A tryptophan near the end of the chain marked one edge of the binding site on the target, a bacterial peptidase M15. The binder was a 63-residue miniprotein with three helices. All structures and binding outcomes described here were computed by a predictive model, and none was measured.

Target sequence: MIKSRHFKESEFKKCVPACSLQDMKQSTINRFDTARDIAGIPFVINSAYRSAQWDKSKGRSGTGAHTLGRAMDIRCNANANRFKVVDALLKAGFKRIGIAKTYIHADDSEVHSQGIIWLY

Starting binder: MSVDDLTDDEVREFYLAIFGDGDPSEQKPLSVATKRKILREEFPDPDDPRYRELLAFVLAVFR

The two are predicted to dock like this:
Amino acid sequence: MIKSRHFKESEFKKCVPACSLQDMKQSTINRFDTARDIAGIPFVINSAYRSAQWDKSKGRSGTGAHTLGRAMDIRCNANANRFKVVDALLKAGFKRIGIAKTYIHADDSEVHSQGIIWLY
Amino acid sequence: MSVDDLTDDEVREFYLAIFGDGDPSEQKPLSVATKRKILREEFPDPDDPRYRELLAFVLAVFR
């Protein structure tokens, strides 16, 4: 059973697509829990696990970090919160971060480019 | 407010908020028309609570 200190099953049920905490990798959840401890503010999750089939149906590759259970998109549109979240994610060891106007993507995929921050 | 009522810029932001993934340079580009179609398919009911909550958050960017 995948366990988390901060992220409840009901939060994953609210994602788009709806998913389960059990779809995530335990090491990834541990890393997001660490980031949440450091940030000291709630992480509201827009999206987490995506099946390869669902991802393809939405115009994506079906091979991204969300399909590995290693990613979260964290709702964020305020500059001070953006700083806290990015700082926490880096300190927790995430090496892949995407910044949008309305959210921050982070993942710890081992099969994609490392040490990058991109803008959407 | 339905997906069809959104401006192109609102569609782009909403699509990103839900379906964003990895580095954009590594992603297949999609037209705004395709993004709107995908959003319409995911949220056919504008009273869907997930849609309403996310839409309110995304639209705040344009105030």

That tryptophan, target Trp118, lay against Asp23 and Pro24 in the loop after the binder's first helix. At the end of that helix, Phe19 rested on target Trp54 and Lys58, while the surrounding backbone hydrogen-bonded to target Arg50 and Arg60. Binder Ile18, Glu42, Phe43 and Arg50 gathered around target Val16. Each variant was compared with its parent, the best design up to that point.

Predicted binding after Glu13→Trp/Gly20→Leu/Phe43→Gln was reduced. In the parent, Glu13 formed a salt bridge with target Lys101, the Gly20 backbone bonded to target Arg50, and Phe43 covered target Val16. The variant could not be placed reliably on the target, so lost charge, crowding and lost hydrophobic contact all remained possible causes.

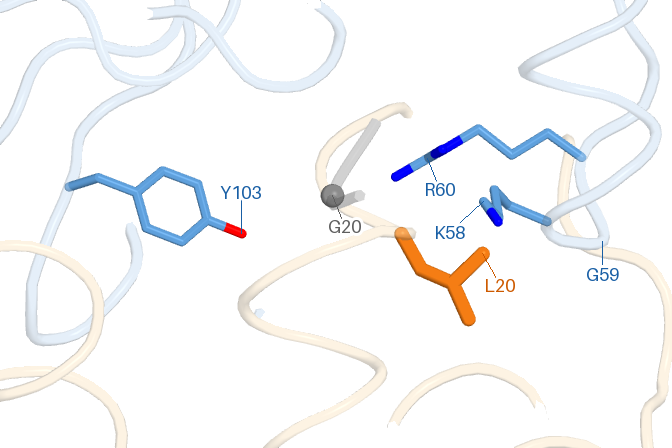
Gly20→Leu, with the old residue in gray, the new side chain in orange, and target Lys58, Gly59, Arg60 and Tyr103 in blue. Only one of the repeated predictions is pictured each time, with dashes for its possible hydrogen bonds; the discussion ignores those that don't recur across predictions.

On the next prediction, Gln27→Thr would make binding no different. This loop glutamine only grazed target Arg60, and threonine found no lasting partner, which suggested that the position had little to lose.

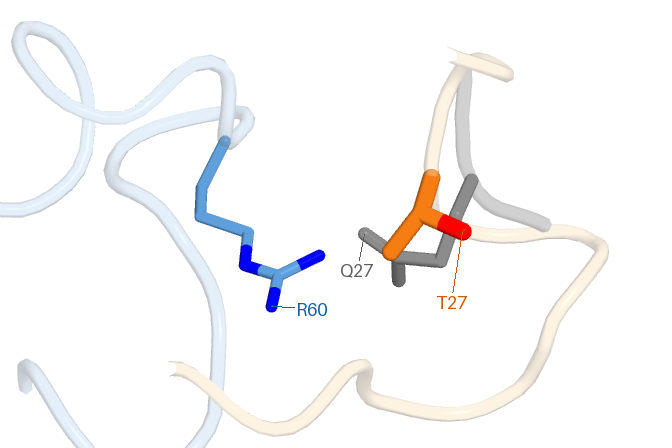
Gln27→Thr beside target Arg60.

The Asp23→Leu variant was predicted to be as good a binder as the parent. Leucine kept the loop's contact with target Trp118 and also reached Ile116. A nonpolar side chain seemed a natural match for those strand residues, but the added contact brought no evident benefit.

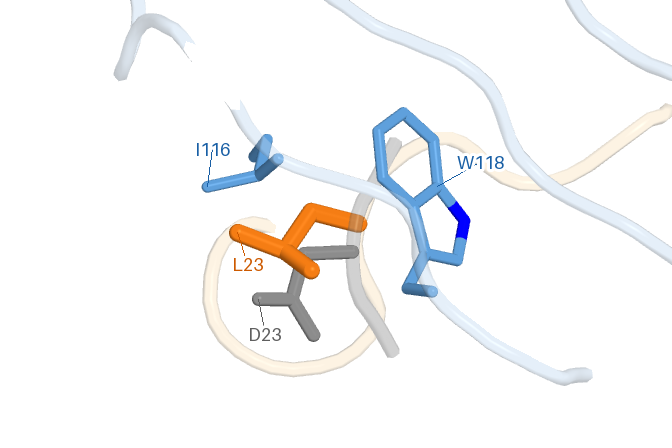
Asp23→Leu with target Ile116 and Trp118.

Modelled binding fell after Ile18→Thr/Phe19→Pro/Phe57→Arg. All three original side chains had supplied hydrophobic contact: Ile18 to target Val16, Phe19 to target Trp54 and Lys58, and Phe57, in the third helix, to the patch around target Arg75 and Asn77. No dependable complex emerged. Proline lacks a backbone amide hydrogen and may also have distorted the first helix, but its effect was not isolated.

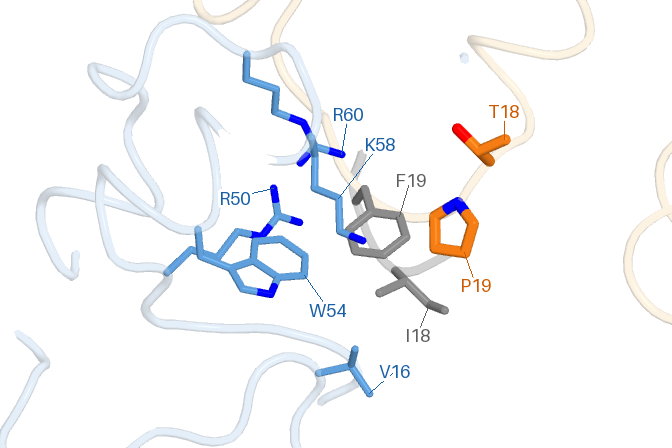
Phe19→Pro and Ile18→Thr with target Val16, Arg50, Trp54, Lys58 and Arg60.

By the prediction, Asp21→Ser/Leu30→Met/Arg50→Glu would leave binding much the same. Serine removed a negative charge close to target Asp55, but the backbone bond to target Tyr120 went too. Met30 only skimmed target Gly59, and binder position 50 let go of target Val16. Relief of repulsion may have offset the lost contacts.

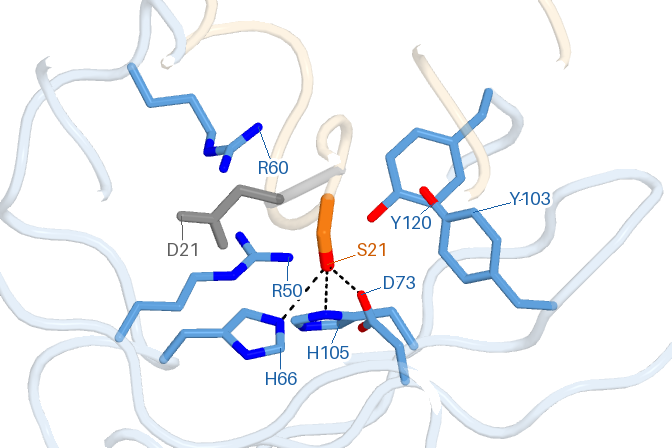
Asp21→Ser among target residues including Arg50, Arg60, His66 and Tyr120.

The Asp21→Glu/Asp23→Ser/Glu42→Asp variant matched the parent in computed binding. Glu21 lay against target Arg60 and Tyr120, and Ser23 still touched target Trp118. In the second helix, the shorter Asp42 no longer reached target Val16 but kept the salt bridge to target Lys58, so much of the original chemistry survived.

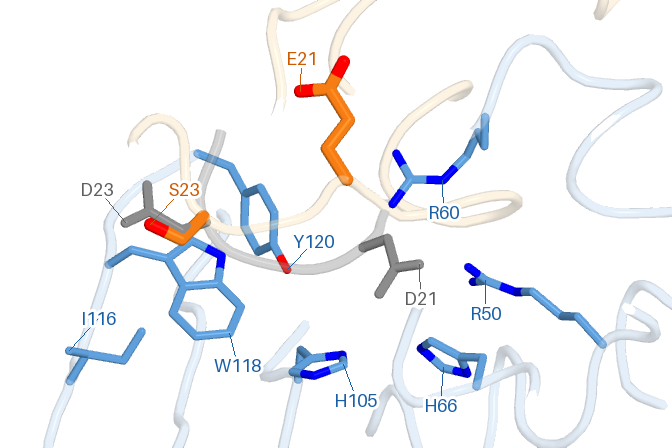
Asp21→Glu and Asp23→Ser near target Arg60, Trp118 and Tyr120.

Predicted binding after Pro24→Ala was essentially unchanged. The proline ring had rested on target Trp118 and Tyr120, whereas alanine made no persistent contact. Proline often sits well against aromatic rings, yet this pairing appeared dispensable in the starting design.

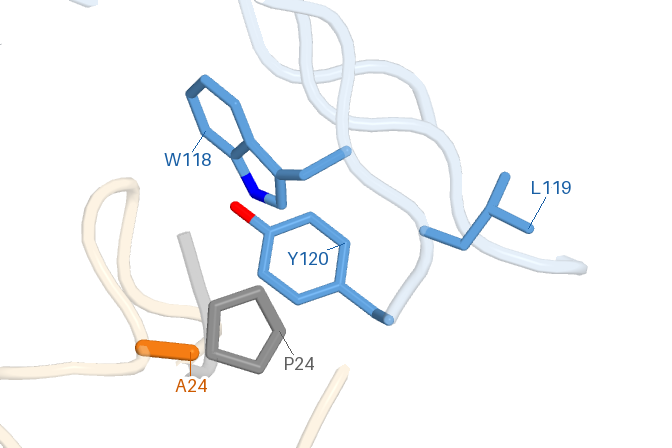
Pro24→Ala with target Trp118, Leu119 and Tyr120.

As modelled, Gly20→Asp would make binding neither stronger nor weaker. Aspartate kept the backbone bond to target Arg50, added a salt bridge with it, and hydrogen-bonded to target His66, His105 and Tyr120. It also approached target Asp73. That repulsion, together with the cost of stripping water from a carboxylate, may have cancelled the gains.

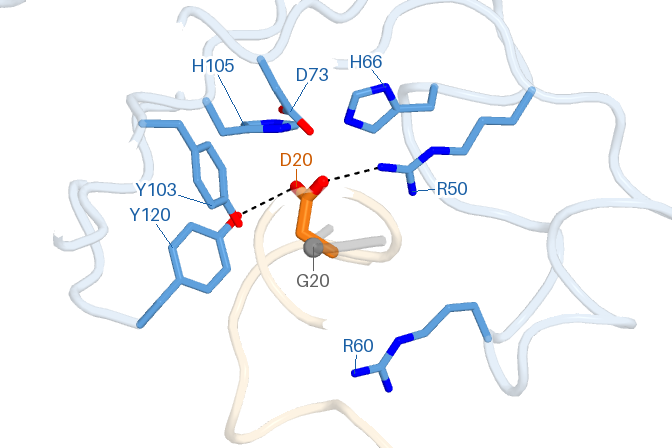
Gly20→Asp among target Arg50, His66, Asp73, His105 and Tyr120.

The Gly20→Asn/Phe43→Met/Ala60→Arg variant was expected to bind about as well as the parent. Uncharged Asn20 hydrogen-bonded to target Asp73, Tyr103 and Tyr120, while Met43 gave up the contact with target Val16. Position 60 stayed at the fringe of target Asn77. A gain in one place could have masked a loss in another.

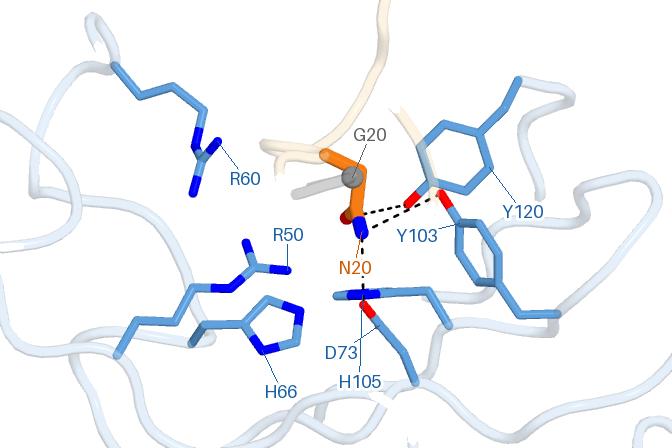
Gly20→Asn with target Arg50, Asp73, Tyr103 and Tyr120.

Predicted binding improved after Asp23→Pro, and this variant became the parent. Proline lay on target Trp118, as aspartate had. Binder Asp21 gained a salt bridge to target Arg50, while losses included the bridge from binder Glu53 to target Arg75. Since leucine had not helped here, nonpolar character alone seemed an insufficient reason. Proline's restricted backbone may instead have held the loop in a suitable shape.

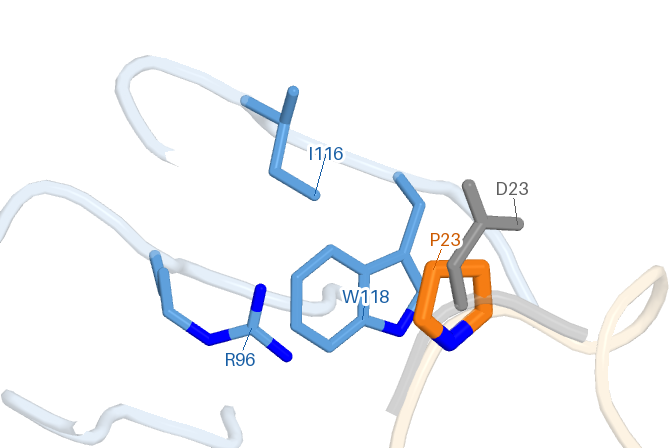
Asp23→Pro with target Arg96, Ile116 and Trp118.

On its prediction, Val61→Ala would make no real difference to binding. In this parent the valine, late in the third helix, only brushed target Lys101 and Thr102. Alanine still brushed the threonine, so trimming the side chain removed little.

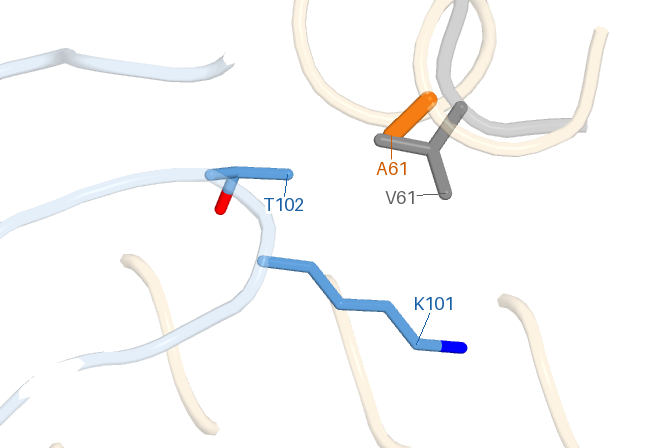
Val61→Ala beside target Lys101 and Thr102.

The Gly20→Thr variant was computed to be on a par with the parent. Threonine preserved the backbone bond to target Arg50 and leaned on target Tyr103 and Tyr120. However, binder Leu16 lost its packing against that Tyr103 and binder Asp21 lost its salt bridge, perhaps an even exchange.

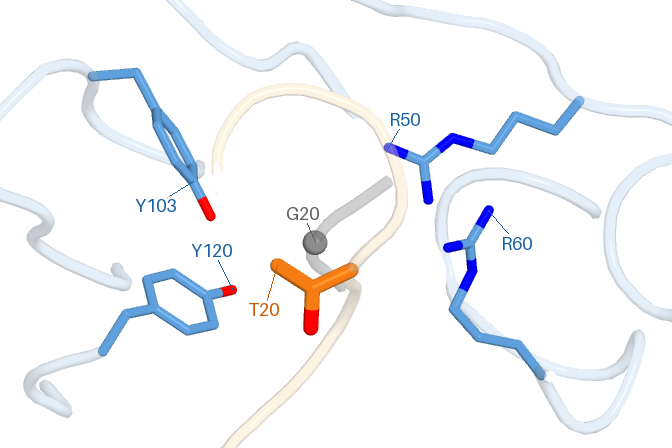
Gly20→Thr with target Arg50, Arg60, Tyr103 and Tyr120.

After Ala17→Gln/Phe19→Pro/Leu30→Val, predicted binding was greatly reduced. Ala17 had sat against target Tyr103 with its backbone bonded to target Asn46, whereas Leu30 was peripheral. The model found no convincing arrangement for the variant. Removing the Phe19 ring from target Trp54 and Lys58 was again a suspect, although glutamine might also have crowded the alanine's space.

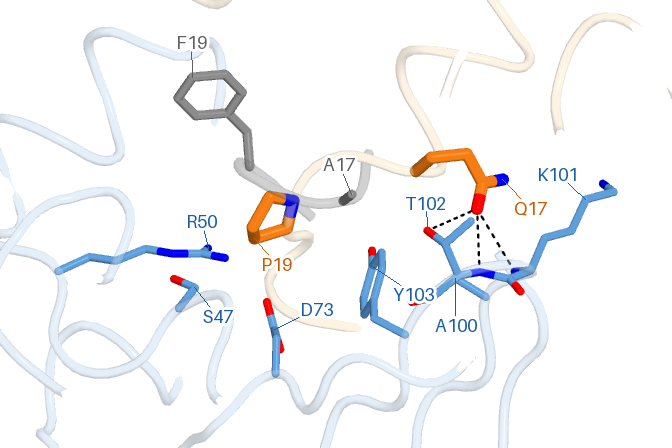
Phe19→Pro and Ala17→Gln with target residues including Ser47, Arg50, Thr102 and Tyr103.

According to the model, Pro24→Arg would make binding weaker. Arginine left target Trp118 and scarcely reached Tyr120. Alanine had shed the same contacts harmlessly in the earlier parent, so their loss was an incomplete explanation. A long, positive side chain may have been unwelcome near this basic site, or Pro24 may have mattered more once it followed Pro23.

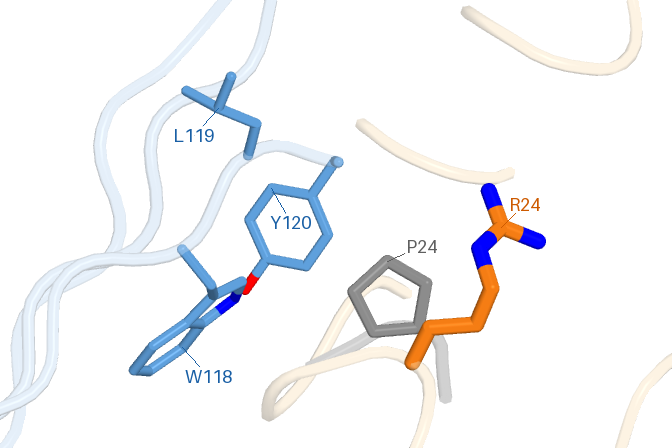
Pro24→Arg with target Trp118, Leu119 and Tyr120.

The Glu42→Ile variant was predicted to bind as well as the parent. Isoleucine gave up the salt bridge with target Lys58 and the contact with target Val16, but nestled against that lysine and target Trp54. Lysine has a long hydrocarbon stem, so nonpolar contact plausibly substituted for charge pairing.

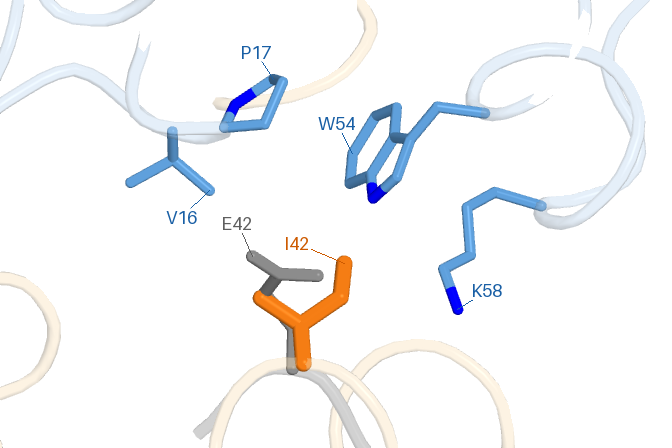
Glu42→Ile with target Val16, Pro17, Trp54 and Lys58.

Computed binding declined after Phe19→Trp/Gly20→Trp/Phe43→Thr. Bulky rings now stood side by side where the binder backbone had approached target Arg50 and Arg60, and a small polar residue replaced the phenylalanine on target Val16. Crowding was a reasonable guess, but the complex was too uncertain to reveal the new contacts.

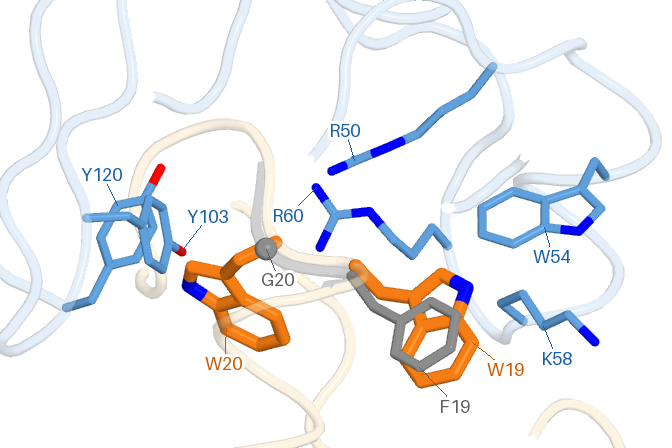
Phe19→Trp and Gly20→Trp with target Arg50, Trp54, Lys58, Arg60, Tyr103 and Tyr120.

The prediction for Ala17→Ser/Asp21→Gly/Leu54→Phe was stronger binding, and all three replacements were carried forward. In the third helix, Leu54 had touched target Arg75, whereas Phe54 reached target Val16 and Asn46. Gly21 kept the backbone bond to target Tyr120, losing both the salt bridge to target Arg50 and the repulsion from target Asp55. Ser17 met target Asn46 and Tyr103 more lightly than alanine had. Better coverage of Val16 was an attractive explanation, but no replacement could be credited separately.

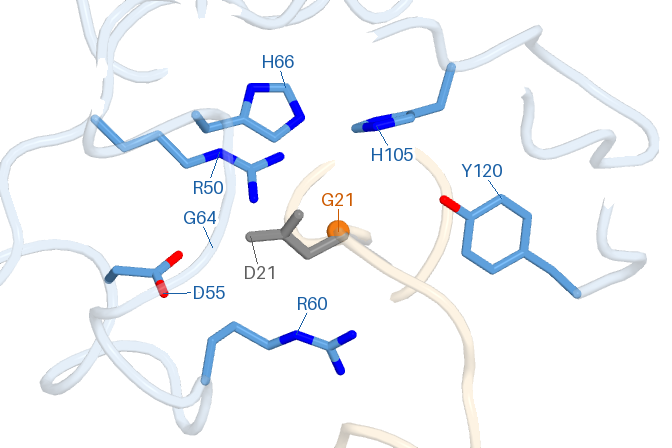
Asp21→Gly among target Arg50, Asp55, Gly64, His66 and Tyr120.

The Ile18→Val variant was predicted to be a far better binder than the parent, and took its place. Valine, shorter by one carbon, kept both the packing against target Val16 and the backbone bond to target Arg50. Next to it, binder Ser17 gained a hydrogen bond to target Thr102. The smaller side chain may have let the helix settle more closely, though the contacts hardly accounted for so large an effect.

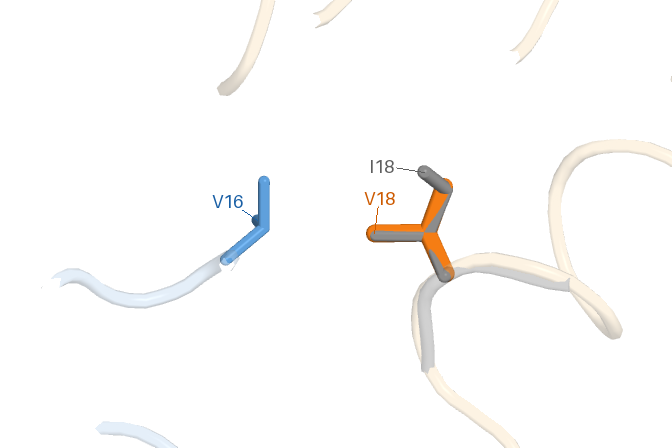
Ile18→Val beside target Val16.

Predicted binding after Phe43→Met dropped sharply. Methionine did not hold the loop's contact with target Val16, and binder Val18 lost its backbone bond to target Arg50. The rigid ring may have braced this cluster in a way that a flexible chain could not. The same replacement had been tolerated alongside Gly20→Asn/Ala60→Arg in the starting design, so its cost apparently depended on the surrounding sequence.

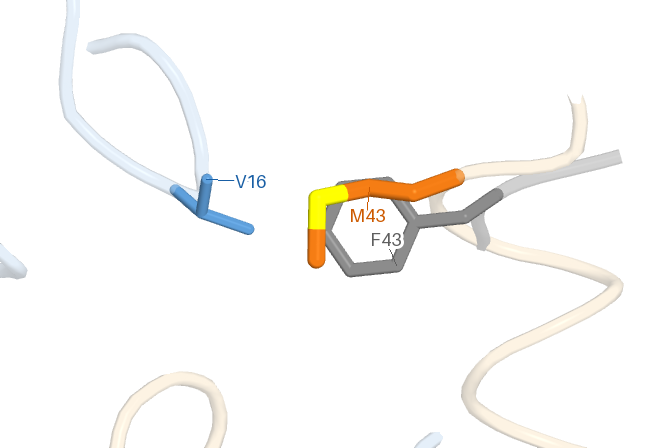
Phe43→Met beside target Val16.

The best design overall therefore carried Ala17→Ser/Ile18→Val/Asp21→Gly/Asp23→Pro/Leu54→Phe, and was predicted to bind far better than the starting binder, in a confidently modelled complex.

Final binder: MSVDDLTDDEVREFYLSVFGGGPPSEQKPLSVATKRKILREEFPDPDDPRYREFLAFVLAVFR

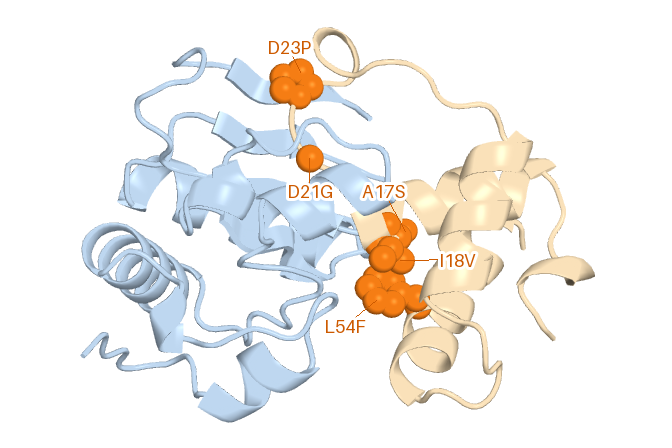
The whole final complex, with the target in pale blue, the binder in pale orange, and side chains that differ from the start as orange spheres.

Taken together, the predictions favored a closely fitted hydrophobic cluster around target Val16, with valine at binder position 18 and phenylalanine at 43 and, less certainly, 54. They favored designs that kept Phe19 against target Trp54 and Lys58, with an acidic or nonpolar neighbor at binder position 42. Much of the polar recognition came from the backbone of binder residues 16 to 21, which bonded to target Arg50, Arg60, Tyr103 and Tyr120, with binder Ser17 adding a bond to target Thr102. Against target Trp118, the preferred loop had prolines at 23 and 24.

The predictions argued against arginine at binder position 24 and, in the final setting, methionine at 43. Proline or tryptophan at 19 and large hydrophobic residues at 20 also looked risky, though they appeared only in combinations. Glycine sufficed at 20, where extra side-chain hydrogen bonds brought no predicted gain in binding.